# Mutating a nanobody against GTP cyclohydrolase III

The target was GTP cyclohydrolase III from Nitrososphaerota.

Target sequence: MIQLTIIRIEGYGPWTLTLGYDREAQLQMLQARIYHDVQRLFHEKDCLVYFNRFDEYFAITNGVTVAQHAEIAHALAILYNDLKMSMAIGAGKTALEASMSAYNARKENRLADEKARIFGSAAASGETSAQIMHIDVDSSTKLTGRLSPYEVTALVMKLYGRLAEEFLKLDALTFFLGGDNFMVISNGVTGAQADEVIKKVTAGLDVKFNCGIGIGKNGRRAAEAATKALDTIRDMRDEGKIQTIYEIRC

Starting nanobody, numbered sequentially rather than by an antibody scheme: QVQLVESGGGLVQAGGSLKVSCAASGRTDSIVAMAWFRQAPGKEREFVSGIIGSSYTLYADSVKGRFTISRDNTKNTVSLQMDSLKPEDTAVYYCAALVTDDDSDDYNSYYRYWGQGTQVTVSS

Predicted structure:
């Protein structure tokens, strides 16, 4: 069972129209600050947060109660006077199932905390596990030595689109981290299925991926395990051992 | 419906300490958070420190480790202990209270109330 929280800035588009014509830089700085604060507040509760769309964030919130979400909501409200934020909590066996549970709770106005504008419900304690895949382009591909900066960007965007589409067929959610790094919330996806996705995504491209799989009781521990797994793949290749996918349970 | 009164501002030399306090009155049972903001001349008001409920505290990076926020639940008073003060801490310090409105069903259920401010001046 994975628990996800979707954090949303309500009415963001209309609100930006109240700013002057010189608003672009201010909006970009605001976006960076919001992501920083959302990540920090959730990370203090052993969560990991991913940017999804300009006004929407996904957090892995295994083990976080409605009351703890309310603390974060109040903190964001005091920090961001002009912004309206809401949170929707969902759970499921897969990342897609959990995200749809959260989406439906907000759409159906199922409130867990009216004052903090929290929708859905926190999962029962126990039987919770987060699985994350950290995918990067192997250094043997030498992207920056072969391509100019924007040519790398164009290739990475193609890879992101292919990864997102193929993993979605497995009920997994893919997030772009920048550079050549991707994260997948991948509960229920096996190493063999991940290998098949990677082969399909890279077919016809001169690109090799590494995939570190991390499993932990919460988002923070799963992410740490995924990083260790990815580093292990790199160490094995330095020793002449070929390994594309490696899993660590934390 | 919530009134905030700051006290404890003043003049202090760099490296010194000062404590500012904020007393809340009125509908204080609706307060979910209290915070300190500050505004230096010619600058925008910036967040300094906050306390959510009774014990969840937040600090701006510029004051973390030097400032300590605390709340006296029996008196609805929030205090900010400011140590190792620097000239750049010179500002008007404002107390804020975040209040929920139980009578509203709309998306904007939070209301923010401000005090009048108290001057803190740190001389070099």
């Amino acid at each position: 069972m994975i628990q996800l929280t979707i954090i949303r800035i309500e009415g963001y588009g209309p609100w930006t129209l109240t700013l002057g014509y010189d608003r672009e830089a201010q909006l970009q700085m605001l976006q960076a600050r919001i992501y920083h604060d959302v990540q920090r507040l959730f990370h203090e509760k052993d969560c990991l947060v991913y940017f999804n769309r300009f006004d929407e964030y996904f957090a892995i919130t295994n083990g976080v109660t409605v009351a703890q979400h309310a603390e974060i909501a109040h903190a964001l409200a005091i920090l961001y006077n002009d912004l309206k934020m809401s949170m929707a909590i969902g759970a499921g066996k897969t990342a897609l199932e959990a995200s749809m549970s959260a989406y439906n709770a907000r759409k159906e106005n199922r409130l867990a905390d009216e004052k903090a504008r929290i929708f859905g419900s926190a999962a029962a304690s126990g039987e919770t596990s987060a699985q994350i895949m950290h995918i990067d382009v192997d250094s043997s591909t030498k992207l920056t030595g072969r391509l100019s900066p924007y040519e790398v960007t164009a290739l990475v965007m193609k890879l992101y689109g292919r990864l997102a589409e193929e993993f979605l067929k497995l009920d997994a959610l893919t997030f772009f981290l920048g550079g050549d790094n991707f994260m997948v919330i991948s509960n229920g996806v096996t190493g063999a299925q991940a290998d098949e996705v990677i082969k399909k995504v890279t077919a016809g491209l001169d690109v090799k991926f590494n995939c570190g799989i991390g499993i932990g009781k919460n988002g923070r521990r799963a992410a740490e395990a995924a990083t260790k797994a990815l580093d292990t793949i790199r160490d094995m290749r330095d020793e002449g051992k070929i390994q594309t996918i490696y899993e660590i349970r934390c | 419906q919530v009134q905030l009164v700051e006290s404890g501002g003043g003049l202090v030399q760099a490296g010194g300490s000062l404590k500012v306090s904020c007393a809340a009155s009125g509908r204080t049972d609706s307060i979910v958070a209290m915070a300190w903001f500050r505004q230096a001349p010619g600058k925008e008001r910036e967040f300094v420190s906050g306390i959510i409920g009774s014990s969840y505290t937040l600090y701006a990076d510029s004051v973390k480790g030097r400032f300590t926020i605390s709340r006296d639940n029996t008196k609805n008073t929030v205090s900010l202990q400011m140590d190792s003060l620097k000239p750049e801490d010179t500002a008007v310090y404002y107390c804020a209270a975040l209040v929920t409105d139980d009578d509203s069903d709309d998306y904007n259920s939070y209301y923010r109330y401000w005090g009048q401010g108290t001057q803190v001046t740190v001389s070099s």

All structures and binding effects here were computed rather than measured, and they could be mistaken.

## Round 1: I to S at position 52

The binder's I52, in CDR2, lay against H74 and A75 in a target helix. The bottom line on replacing it with S was much poorer predicted binding. The variant had no reliable docked position, probably because a small polar side chain could not replace the hydrophobic contact. The starting design remained the current lead.

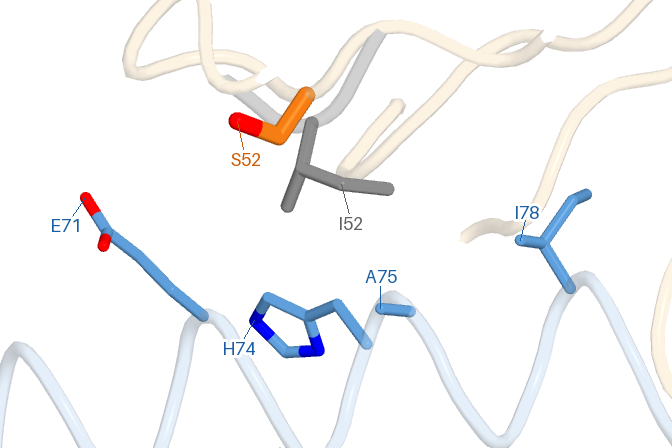
The change from I (gray) to S (orange) at position 52, overlaid on the earlier pose, with target residues E71, H74, A75 and I78 in blue. These views use one predicted model apiece and draw its polar contacts as dashes; a bond that most other predictions lack is treated as absent in the text.

## Round 2: Y to F at position 56 and Y to S at position 107

The binder's Y56, in CDR2, hydrogen-bonded to target E44 and touched E71, while its Y107, in CDR3, rested on target K84. When these became F and S respectively, predicted binding went up, and the double mutant became the current lead.

F56 gave up the hydrogen bond and packed against L41 and E71, while S107 made no consistent contact. A ring without a hydroxyl may have suited the hydrophobic L41, but neither mutation was tested alone, so neither could take the credit.

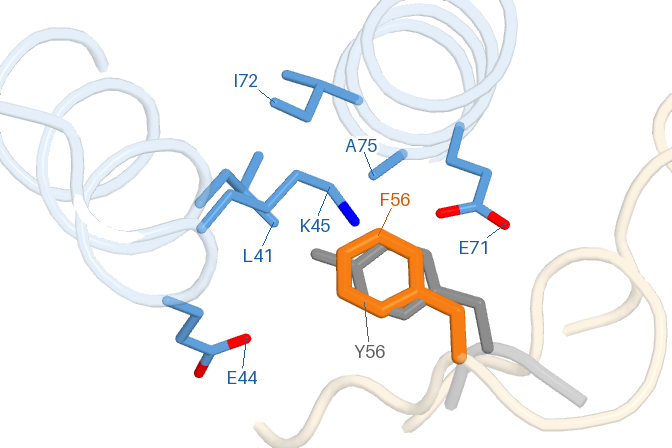
Y to F at position 56, with target L41, E44, K45, E71, I72 and A75.

## Round 3: L to R at position 98

Next came R in place of the binder's L98, a CDR3 residue nestled against target H74, A77 and I78. The result was predicted to bind far more loosely than the current lead and was dropped. No convincing complex emerged. Burying a long, charged side chain on this largely nonpolar patch was probably too costly.

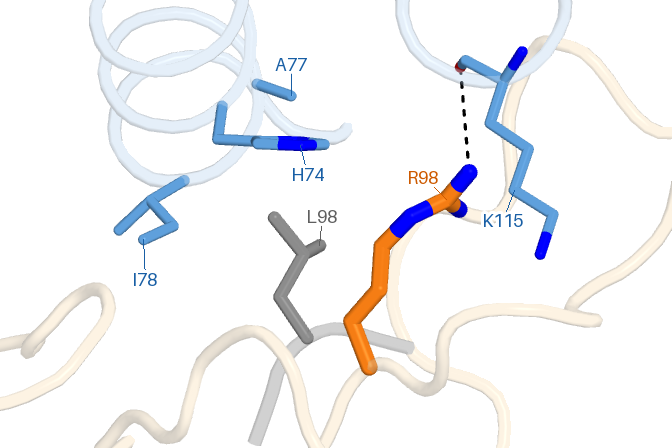
L to R at position 98, with target H74, A77, I78 and K115.

## Round 4: I to F at position 52

In the current lead, the binder's I52 touched target E71, H74 and A75. For the change to F, the verdict was improved predicted binding, and this design took over as the current lead.

F52 covered H74 and A75 and reached I78, suggesting that the larger ring filled the hydrophobic surface better. Its neighbours adjusted too: F56 gained target K45 and I72, and L58 traded A75 for R40. The binder's R112 lost its hydrogen bond to the A77 backbone.

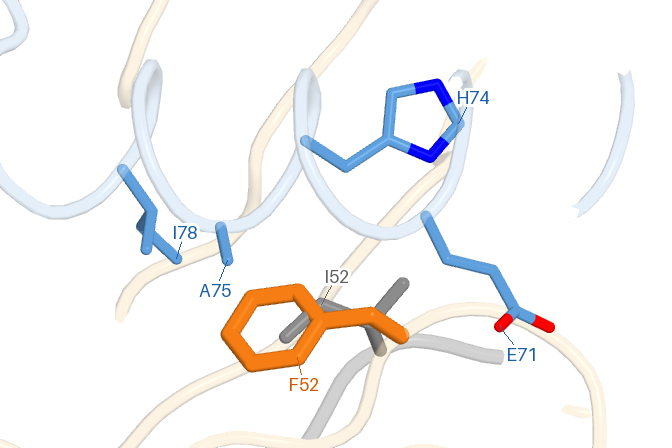
I to F at position 52, with target E71, H74, A75 and I78.

## Round 5: L to W at position 58

The binder's L58, in CDR2, sat against target R40 and L41. With W there, predicted binding fell sharply, and the mutation was discarded. The variant could not be placed on the target with confidence. The bulky indole may simply have had too little room beside this helix.

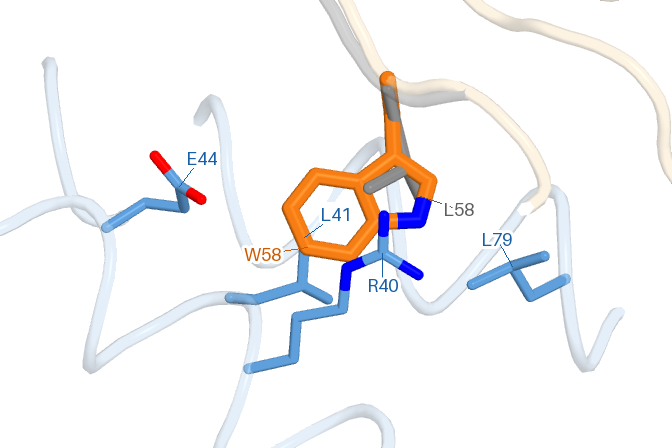
L to W at position 58, overlaid on the earlier pose, with target R40, L41, E44 and L79.

## Round 6: F to T at position 52 and G to N at position 53

This round put T in place of the binder's F52, which covered target H74, A75 and I78, and N in place of G53, which grazed E71. The variant was a much looser predicted binder than the current lead and was not kept.

T52 only brushed E71, H74 and A75, and N53 only brushed H74. The binder's A33 and F47 picked up I78, and L58 returned from R40 to A75, while F56 lost K45 and I72. Losing the ring at 52 was a plausible cause, consistent with round 1, although replacing the flexible glycine could also have hurt.

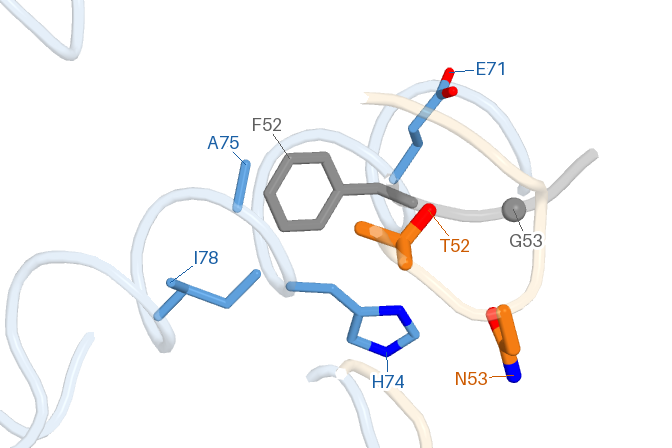
F to T at position 52 and G to N at position 53, with target E71, H74, A75 and I78.

## Round 7: F to Y at position 52 and S to N at position 107

Here Y replaced the binder's F52 over target H74, A75 and I78, and N replaced S107, which was barely in reach of K84. The pair gave much poorer predicted binding, so the current lead stood.

No dependable pose was found. Position 52 was the likelier culprit, since it was far more involved in the interface and an added hydroxyl could have been buried without a partner. The paired test could not settle this.

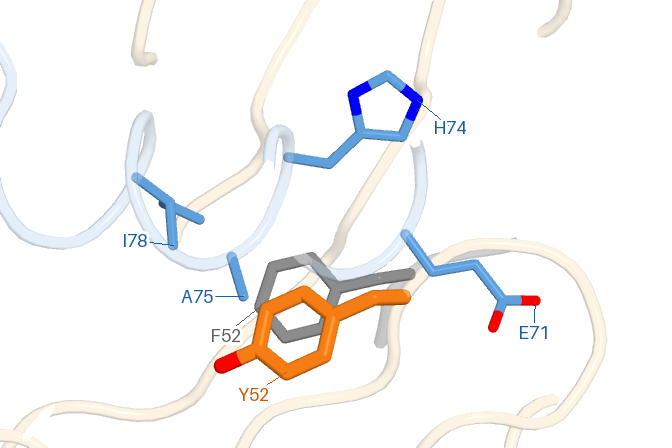
F to Y at position 52, with target E71, H74, A75 and I78.

## Round 8: R to N at position 112

The binder's R112, in CDR3, hydrogen-bonded to the backbone of target I78 and leaned on I78 and N81. When it became N, predicted binding dropped steeply, and R was retained.

N112 touched only N81. It was probably too short to reach the backbone near the end of the helix, where free carbonyl oxygens make good partners for arginine.

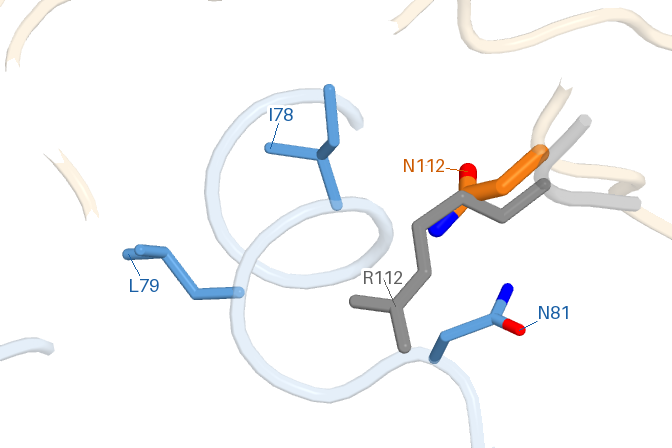
R to N at position 112, with target I78, L79 and N81.

## Round 9: F to V at position 56 and T to R at position 100

The binder's F56, which spanned target L41, E44, K45, E71 and I72, became V, and its T100, a CDR3 residue touching K115, became R. This design was expected to bind far more loosely than the current lead and was set aside.

V56 kept only E71, and R100 still touched K115. New hydrogen bonds from binder S54 to E71, and from the S55 backbone to K45, did not rescue the design. Lost packing at 56, repulsion between R100 and K115, or both could have been responsible.

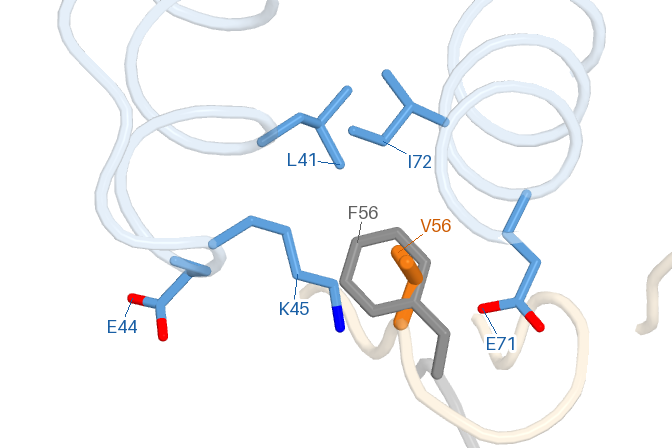
F to V at position 56, with target L41, E44, K45, E71 and I72.

## Round 10: S to T at position 107

The binder's S107 only skimmed target K84. Swapping it for T left predicted binding essentially unaffected, and S stayed.

T107 made glancing contact with K84, E114 and R117, while binder Y110 lost its hydrogen bonds to H74 and the K115 backbone. Position 107 seemed too peripheral for an extra methyl group to matter.

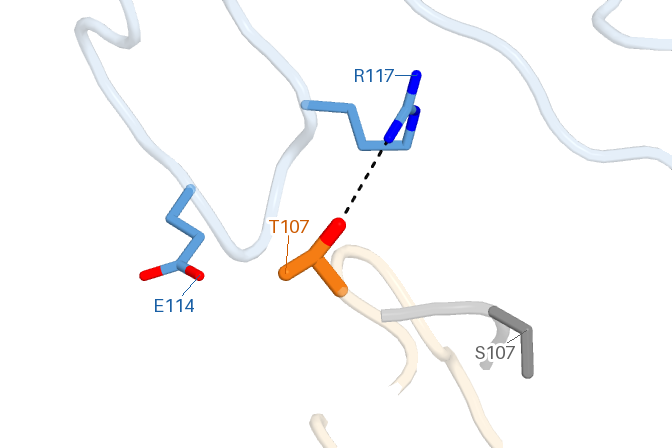
S to T at position 107, with the old binder overlaid on the new pose beside target E114 and R117.

## Round 11: Y to E at position 59

The binder's Y59, in CDR2, hydrogen-bonded to target R40 through its own backbone. With E in its place, predicted binding stayed about level, and the current lead was unchanged.

E59 kept that bond, although binder Y110 lost its bond to H74. A backbone contact needs no particular side chain, which probably explained the tolerance.

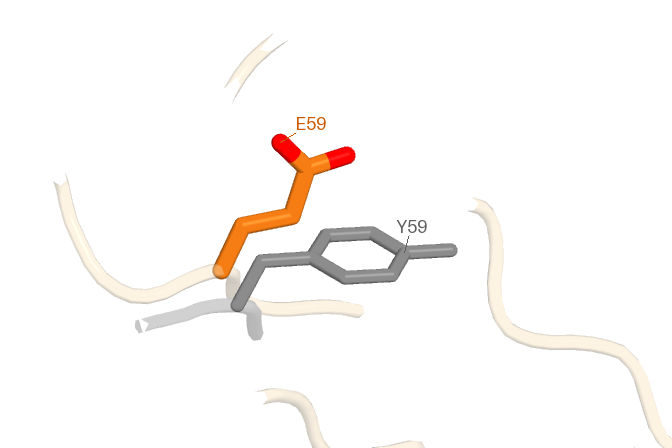
Y to E at position 59, with no target residue close enough to be drawn.

## Round 12: F to H at position 56

This time H replaced the binder's F56, the ring lying across target L41, E44, K45, E71 and I72. The variant was predicted to bind much less tightly than the current lead and was rejected.

It yielded no trustworthy pose. Aromaticity alone was apparently insufficient: the smaller, more polar imidazole probably made a poor partner for L41 and I72.

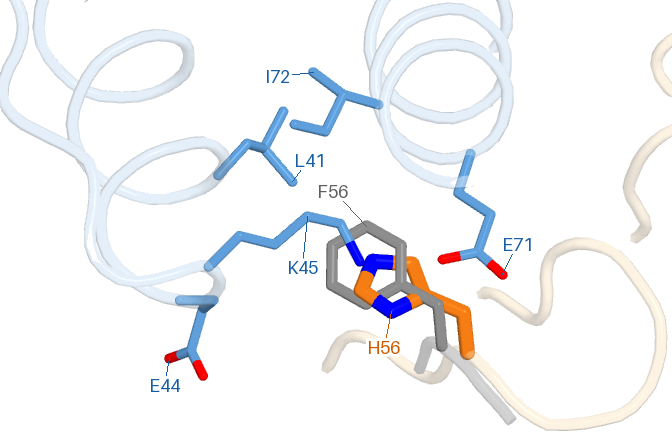
F to H at position 56, overlaid on the earlier pose, with target L41, E44, K45, E71 and I72.

## Round 13: T to D at position 100

The binder's T100 rested against target K115. Changing it to D made no real difference to predicted binding, and T was kept.

D100 maintained the contact and added a salt bridge to K115, while binder Y110 exchanged packing on A77 for K115. The cost of stripping water from the charges may have cancelled the gain, and binder D102 already offered K115 an acidic partner.

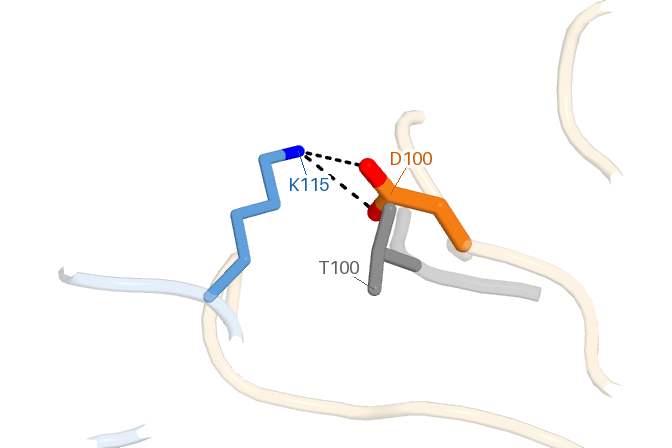
T to D at position 100, with target K115.

## Round 14: F to W at position 56

The binder's F56 lay across target L41, E44, K45, E71 and I72. When it became W, predicted binding rose, and the variant became the current lead.

W56 touched the same residues, so the contacts alone did not explain the gain. The broader indole plausibly covered L41, I72 and the carbon stems of the charged residues more fully. Elsewhere, binder F37 gained I78, L58 lost R40, and Y110 lost its hydrogen bond to the K115 backbone.

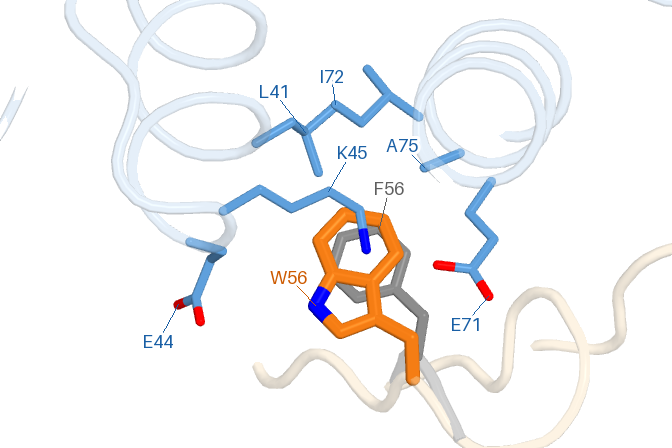
F to W at position 56, with target L41, E44, K45, E71, I72 and A75.

## The final design

The best design overall came from round 14 and carried F52, W56 and S107. It was predicted to bind far better than the starting nanobody, with a confidently modelled interface.

Final sequence: QVQLVESGGGLVQAGGSLKVSCAASGRTDSIVAMAWFRQAPGKEREFVSGIFGSSWTLYADSVKGRFTISRDNTKNTVSLQMDSLKPEDTAVYYCAALVTDDDSDDSNSYYRYWGQGTQVTVSS

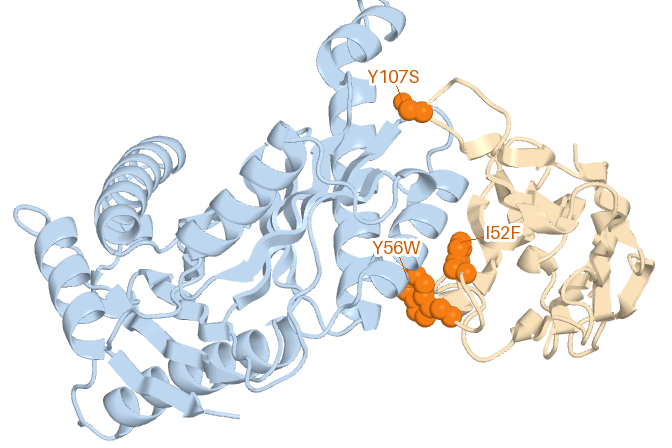
The whole final complex, with the target in pale blue, the binder in pale orange and the side chains that differ from the start as orange spheres.

## What this target wants from a binder

The predictions favored hydrophobic cover for the target helix bearing H74, A75, A77 and I78. That meant F at binder position 52 and L at 98, with V32, A96, Y110 and framework F37 and F47 around them. At 56 they favored a large, mostly nonpolar ring across target L41, E44, K45, E71 and I72, with W the best tried. Beside it, L suited position 58.

Among polar contacts, they favored the long R112 reaching the target's I78 backbone. Binder D102 also paired with K115, though it was never varied. Positions 59, 100 and 107 tolerated E, D and T respectively, with no predicted benefit.

The predictions argued against S at 52, H at 56, W at 58, R at 98 and N at 112. T or Y at 52, N at 53 or 107, V at 56 and R at 100 also warranted caution, although each appeared only in a double mutant. Overall, well-fitted hydrophobic packing did more for predicted binding than added hydrogen bonds or salt bridges.